# Sequence changes in a minibinder against an archaeal DUF1699 protein

The target is a DUF1699 family protein from Archaea.

Target sequence: MKIRVVSSKDEIMLLSSDERIVHLAFRPSDKDIFSLIKTCPGIKAIHVPCSYEKTISRSIRMFLNMQNIALLEGDVWGHRKDINEYYEIKKSFIDRINELKNEGNNEKEIFKKMKKETRLSQDLINYIIDS

Starting binder sequence: MLSLEERVELHKEGFANYLTEFLENPDSSDKSLDDVYDEFEKEMRKTGGEEAVKAFREYFESF

The two are predicted to dock like this:
Amino acid sequence: MKIRVVSSKDEIMLLSSDERIVHLAFRPSDKDIFSLIKTCPGIKAIHVPCSYEKTISRSIRMFLNMQNIALLEGDVWGHRKDINEYYEIKKSFIDRINELKNEGNNEKEIFKKMKKETRLSQDLINYIIDS
Amino acid sequence: MLSLEERVELHKEGFANYLTEFLENPDSSDKSLDDVYDEFEKEMRKTGGEEAVKAFREYFESF
């Protein structure tokens, strides 16, 4: 699984329309979030740092919900945008999450077990579980 | 006659359209989108029953 990392509002305009999961490495305005949705009409999730997520308006949260777009909070730990535009989640982590899910573990139990091996956010792990 | 649920769904669609028009307009102010919601609610009250306005407000406040 890979997540497109976006570091400025001007970069939104340059995105491929095919992006499905985007991380905003800047504080987005409501207009920035709307512009992202219009640029990437197939988007499924928007991942933002916790401090920025707290400032997203109630109206935008409702709009995202009506569009079936997940709003996820977390960081992209260790990502270097000068090397790769994408934050890549190793397939082994995806497989491990699904294995734990199939063993009957709930979201909290899966997060506890995964945090020993990865720095994935709880929201991102829950998104993978619900996929 | 529309049910309460159907009237609330129309308000959701109406607000989504209202918000889209506000955000697409280059001349629109930078006012809070929650202020934009308050403006939309006033319009809902003119055309819908208070029951549907209250139900939509409860939905909005859940976010």
């Amino acid at each position: 699984m890979k997540i497109r990392v976006v570091s400025s509002k001007d970069e939104i305009m340059l995105l491929s329309s095919d992006e499905r999961i985007v991380h905003l490495a800047f504080r987005p305005s409501d207009k920035d979030i709307f512009s992202l949705i219009k640029t990437c009409p197939g988007i499924k999730a928007i991942h933002v740092p916790c401090s920025y997520e707290k400032t997203i308006s109630r109206s935008i949260r409702m709009f995202l919900n009506m569009q079936n777009i997940a709003l996820l909070e977390g960081d992209v730990w260790g990502h270097r945008k000068d090397i790769n535009e994408y934050y890549e989640i190793k397939k082994s982590f995806i497989d491990r999450i699904n294995e734990l899910k199939n063993e009957g573990n709930n979201e909290k139990e899966i997060f506890k077990k995964m945090k020993k091996e990865t720095r994935l956010s709880q929201d991102l792990i829950n998104y993978i579980i619900d996929s | 006659m529309l049910s309460l649920e159907e009237r609330v769904e129309l308000h959701k669609e109406g607000f989504a359209n209202y918000l889209t028009e506000f955000l697409e307009n280059p001349d629109s102010s930078d006012k809070s989108l929650d202020d934009v919601y308050d403006e939309f609610e006033k319009e809902m009250r003119k055309t819908g029953g208070e029951e549907a306005v209250k139900a939509f407000r409860e939905y909005f406040e859940s976010f």

Nothing here is measured; every structure and every effect on binding is a prediction.

1. We begin with L33->N/Y37->F, in the binder's second helix. L33 rests against target D30, S59 and I60, while Y37 grazes target S59. When the pair is introduced, the predicted complex is tighter. N33 hydrogen-bonds to target D30 and, through its backbone, to S59, and F37 reaches target M62. Either change could be responsible. This mutant becomes the template, the best design so far, on which we build.

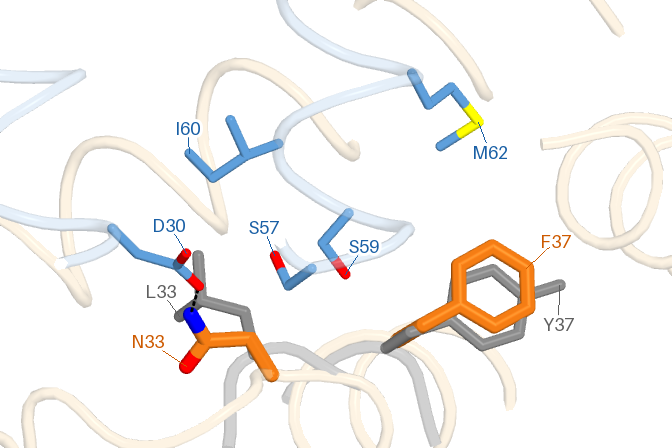
L33->N/Y37->F near target D30, S59 and M62, with old side chains gray, new ones orange and target residues blue. Each close-up shows one of several predicted models, with close polar atoms joined by dashes; the discussion ignores those that don't recur across predictions.

2. F60->H/F63->Q alters the third helix and the binder's tail. F60 covers target R58, S59 and M62, and binder F63 covers target R61, M62 and N65. The changes are predicted to hurt binding severely. The binder can no longer be placed on the target with confidence. Lost hydrophobic cover around target M62 is a plausible cause, though this mutant cannot apportion the blame.

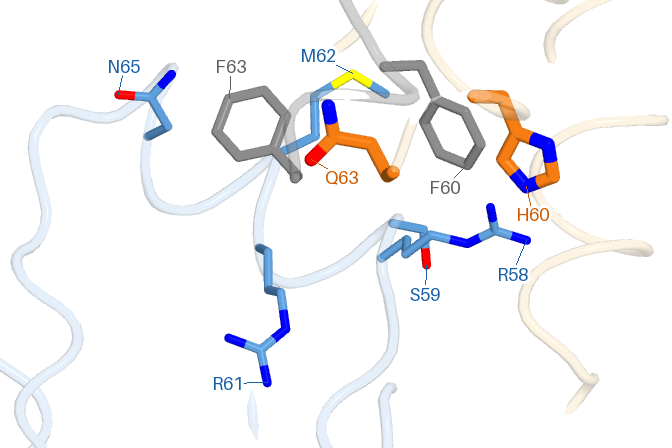
F60->H/F63->Q beside target R58, S59, R61, M62 and N65.

3. Now take N33->Q/E61->D. N33 hydrogen-bonds to target D30 and S59; E61, in the third helix, just brushes target R58. Predicted affinity after these changes is reduced. D61 gains a salt bridge to target R58, but Q33 lies against target D30 and S57 without the hydrogen bond to D30. Perhaps the longer amide fits poorly, and an added charge pair cannot compensate.

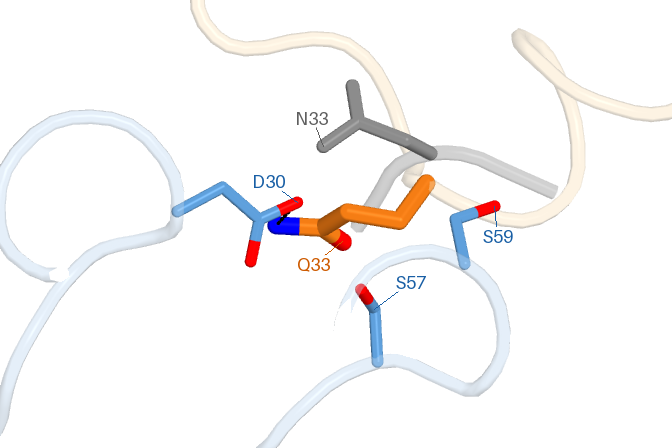
N33->Q with target D30, S57 and S59.

4. F15->I/A16->L takes us to the first helix, where F15 touches target S59 and M62, and A16 touches target F63. This mutant is expected to bind less strongly than the template. I15 meets target M66 instead, L16 spreads across target F63, M66 and Q67, and binder L23 and N25 let go of target K31. Redistributing bulk may shift how the helix sits.

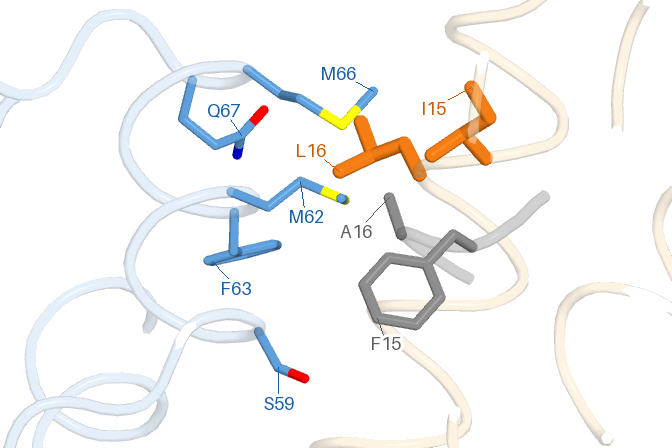
F15->I/A16->L among target S59, M62, F63, M66 and Q67.

5. Further along that helix is L23->F. The leucine lies against target D30, K31 and F34. With phenylalanine introduced, the modelled complex is weaker. The ring keeps those partners, but binder T20 and E24 lose target F34 as L19 gains it. In this template, the larger side chain seems to unsettle its neighbours.

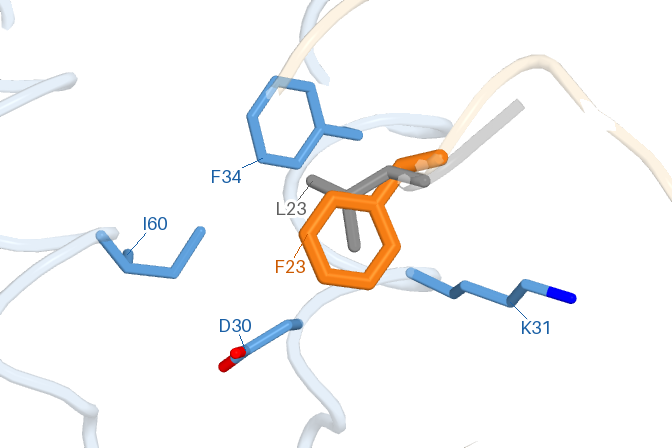
L23->F beside target D30, K31, F34 and I60.

6. Here is F63->Q by itself, replacing the binder's terminal ring on target R61, M62 and N65. The change is computed to hurt binding badly. No reliable bound arrangement emerges, so this change alone could account for mutant 2. Presumably glutamine is a poor substitute for an aromatic face lying on methionine and the hydrocarbon stem of arginine.

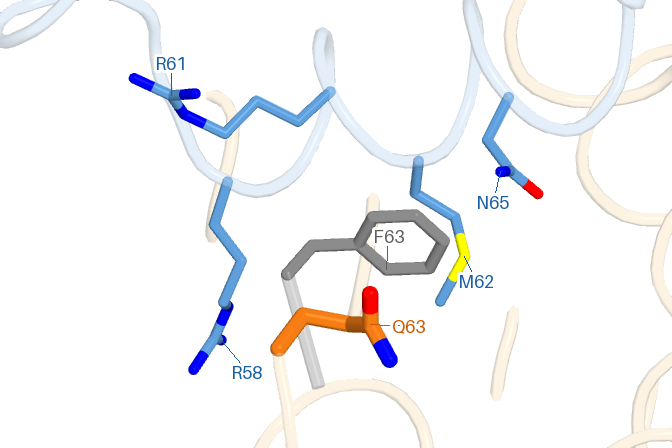
F63->Q with target R58, R61, M62 and N65.

7. N33->A removes the amide that hydrogen-bonds to target D30, at a position whose backbone bonds to target S59. Predicted affinity after the change is improved. A33 uses its backbone to bond with both residues and nestles against target I60. A small side chain probably lets the main chain approach closely enough to do the polar work. We carry A33 forward.

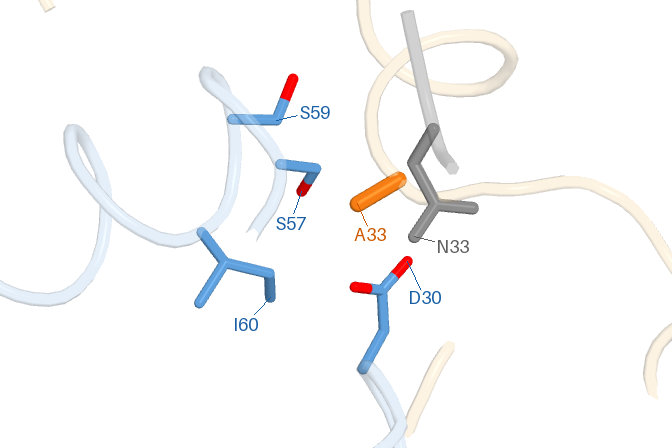
N33->A near target D30, S57, S59 and I60.

8. In K12->W/L19->I/A33->L, the first-helix residues K12 and L19 start on target M66 and F63 respectively, and A33 on target D30, S59 and I60. The mutant is predicted to bind far less strongly than the template. Its position on the target is too uncertain for us to read contacts. Crowding at 33 is possible, but so is trouble from the bulky tryptophan or the branched isoleucine.

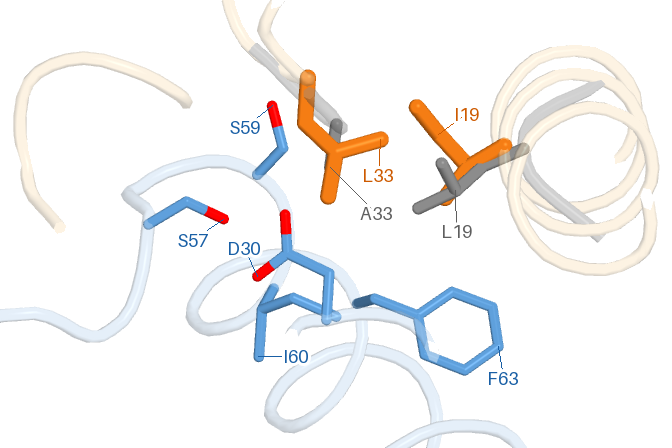
L19->I/A33->L with target D30, S59, I60 and F63.

9. Consider F60->Y/F63->K. Both binder rings touch target M62, with position 60 also on target R58 and S59, and position 63 on target R61 and N65. With these changes, the predicted complex is much weaker. Y60 retains its partners, while K63 loses target R61. Putting lysine near that arginine may be costly, though the added hydroxyl at 60 could also contribute.

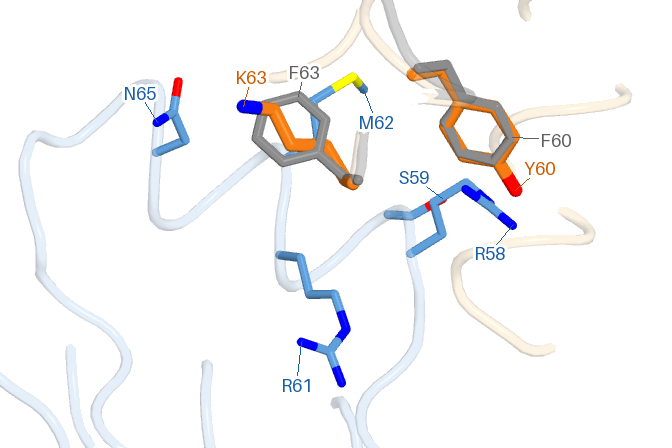
F60->Y/F63->K beside target R58, S59, R61, M62 and N65.

10. S29->Q/Y59->N pairs a loop position with one in the third helix. S29 skims target K31; Y59 leans on target M62 and hydrogen-bonds to target N65. The changes greatly hurt modelled binding. Q29 finds no lasting partner, N59 hardly reaches target M62, and binder F37 loses that methionine too. Asparagine is probably too short to do the tyrosine's job.

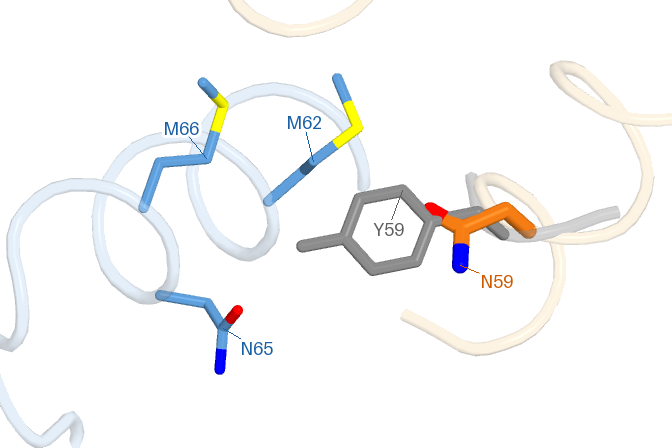
Y59->N with target M62, N65 and M66.

11. K12->L/A16->V/E24->L makes the first helix more hydrophobic. K12 touches target M66, A16 touches target F63, and E24 rests on target F34 while forming a salt bridge with target K38. Expected affinity afterwards is sharply reduced. All the new side chains contact the target, but the salt bridge disappears, binder L19 leaves target F63, and binder F56 leaves target M62. The added hydrophobic groups may displace packing that already works.

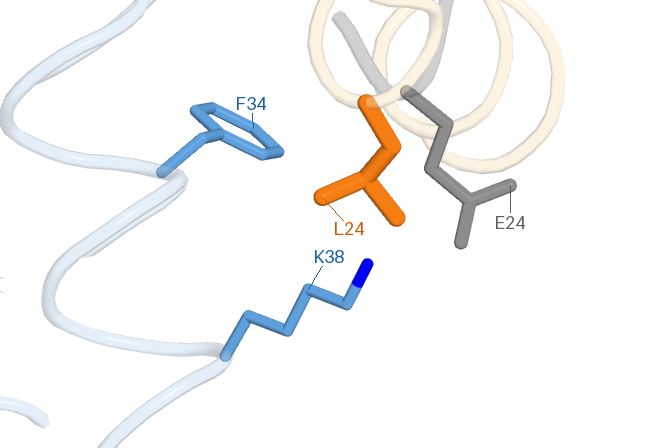
E24->L beside target F34 and K38.

12. Next is G49->E/F60->H. G49 sits in a loop with no persistent target contact, and F60 lies on target R58, S59 and M62. This mutant is predicted to bind more strongly than the template, and replaces it. H60 preserves the ring's packing and adds a hydrogen bond to target S59, while E49 stays out of the interface. That bond is an attractive explanation, although neither change is tested alone.

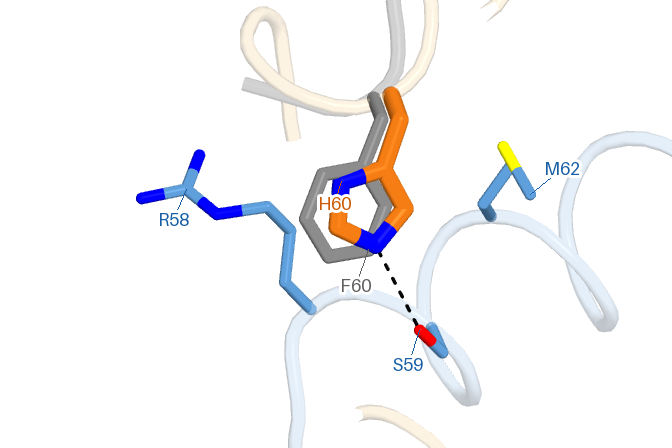
F60->H with target R58, S59 and M62.

13. Y59->M/E61->D/F63->Q reworks the binder's far end. Y59 engages target M62, N65 and M66, the backbone of E61 bonds to target R58, and binder F63 covers target R61, M62 and N65. When these changes go in, the computed complex is weaker. M59 has no stable contact, D61 keeps the backbone bond, and Q63 lies on target R58, R61 and M62. Glutamine can evidently be accommodated in this setting, but losing the aromatic rings likely costs packing.

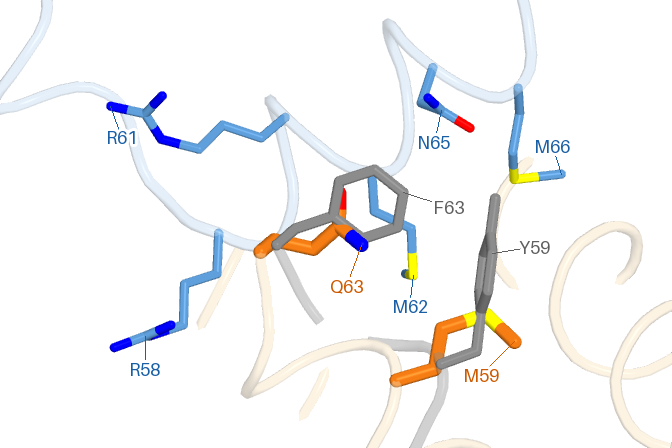
Y59->M/F63->Q among target R58, R61, M62, N65 and M66.

14. S32->G trims a loop residue that only glances off target D30. The change is about neutral for predicted binding, so the template keeps serine. G32 makes the same marginal contact, suggesting that this side chain contributes little. The backbone bond from binder N25 to target K31 disappears without evident cost.

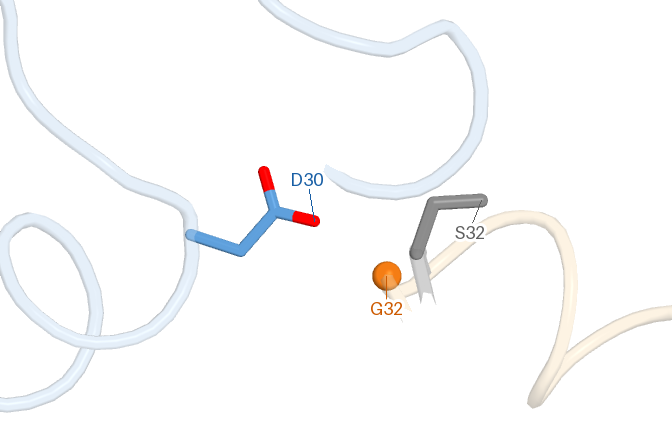
S32->G next to target D30.

15. We turn to A33->H/F37->M/E61->K. A33 sits against target D30, S59 and I60, F37 touches target M62, and E61 bonds through its backbone to target R58. Modelled affinity after these changes is greatly reduced. K61 retains its bond and H33 bonds to target D30, but both H33 and binder D34 lose their bonding to target S59, and M37 scarcely meets the target. Histidine may wedge the second helix away, with methionine offering less support than a ring.

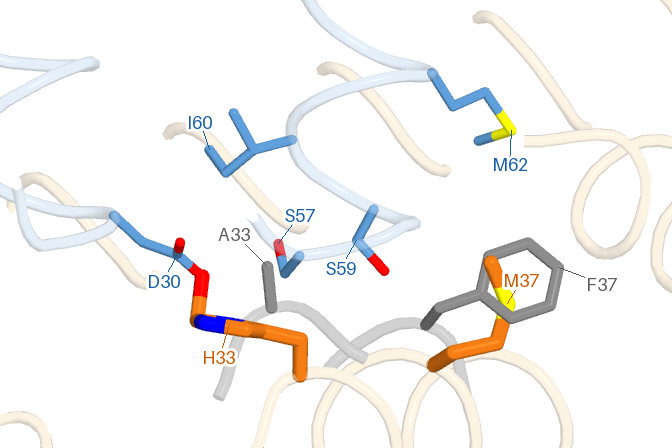
A33->H/F37->M near target D30, S57, S59 and M62.

16. E24->M/Y59->S involves the first and third helices. E24 contacts target F34 and pairs with target K38; Y59 contacts target M62, N65 and M66. The mutant is expected to bind much less strongly than the template. M24 keeps target F34 but cannot form the salt bridge, and S59 falls out of contact. Either loss could matter, and both echo earlier mutants.

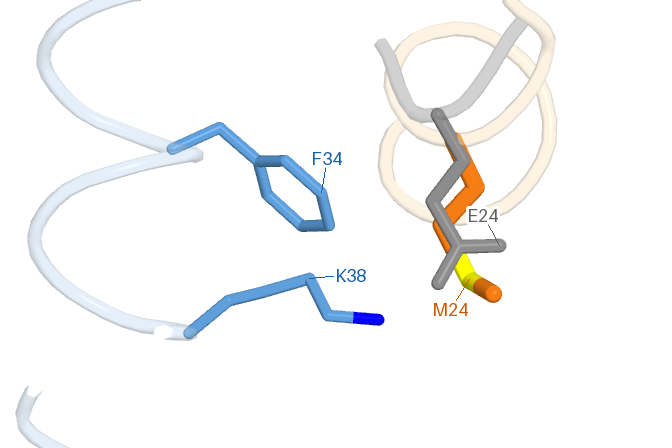
E24->M with target F34 and K38.

17. A16->R/L19->F enlarges two first-helix residues that face target F63. With both introduced, the predicted complex is far weaker. R16 hydrogen-bonds to target Q67 and the backbone of target M66, and F19 stays on target F63. However, binder T20 loses target F34, and binder L23 loses target D30 and K31. The extra bulk may lift that stretch of helix, outweighing the new bonds.

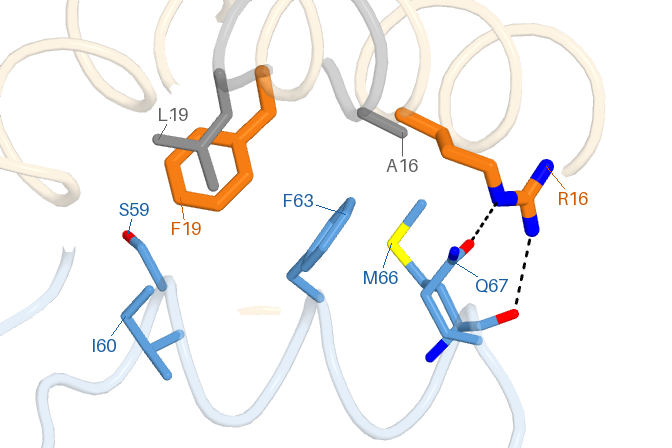
A16->R/L19->F beside target F63, M66 and Q67.

18. In L23->F/D35->E/F37->W, L23 starts on target D30, K31 and F34, D35 in the second helix has no regular partner, and F37 touches target M62. The changes help predicted binding, and we keep them. F23 and W37 hold the same partners, and E35 remains unengaged. Binder L19 gains target F34, while binder E24 leaves it and lies against target K38. Since L23->F alone is unfavourable in an earlier template, context probably matters, but the contacts do not clearly explain the gain.

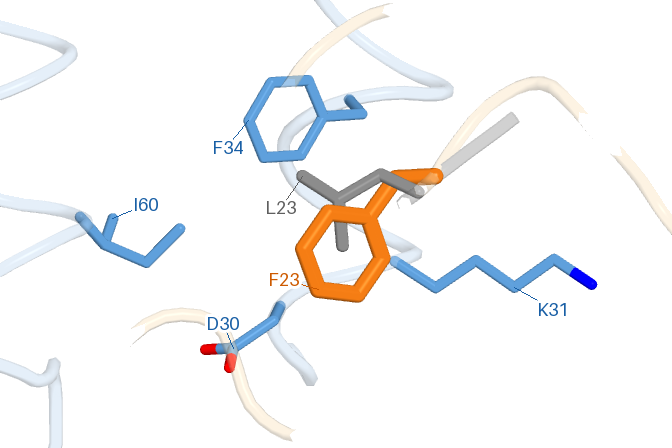
L23->F with target D30, K31, F34 and I60.

Mutant 18 is the best design overall, with a confidently modelled interface and far better predicted binding than the start. It carries L23->F/L33->A/D35->E/Y37->W/G49->E/F60->H.

Final sequence: MLSLEERVELHKEGFANYLTEFFENPDSSDKSADEVWDEFEKEMRKTGEEEAVKAFREYHESF

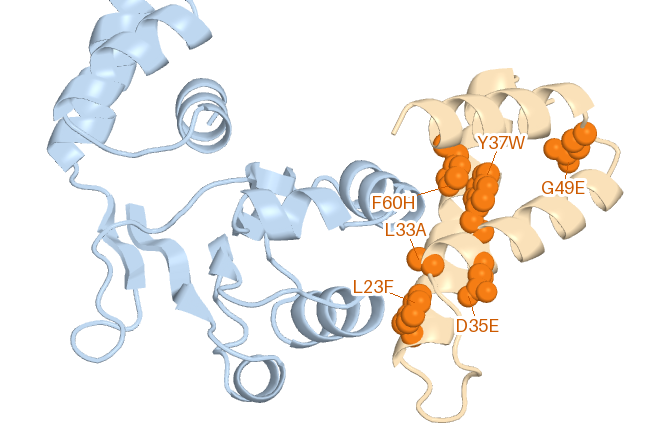
The whole final complex, with the target pale blue, the binder pale orange and side chains that differ from the start as orange spheres.

So what does this target want? The predictions favour aromatic cover around target M62 and M66, supplied by binder F15, W37, F56, Y59, H60 and F63. The evidence is most direct for binder F63, whose replacement is tested alone. Along the first helix, they favour a small A16 and a leucine at 19 against target F63, with L19, T20 and a hydrophobic residue at 23 meeting target F34, and glutamate at 24 near target K38.

Around target D30 and S59, the preference is for a close, polar fit: alanine at 33 with its backbone free to bond to target D30, and binder D34 and H60 hydrogen-bonding to target S59.

The predictions argue against bulk at 16 or 33, giving up the rings at 15, 37, 59 or 63, and hydrophobic replacements at 24, although most of that evidence comes from combined changes. They also suggest that a new hydrogen bond or salt bridge is worth little if the surrounding contacts are given up to make it.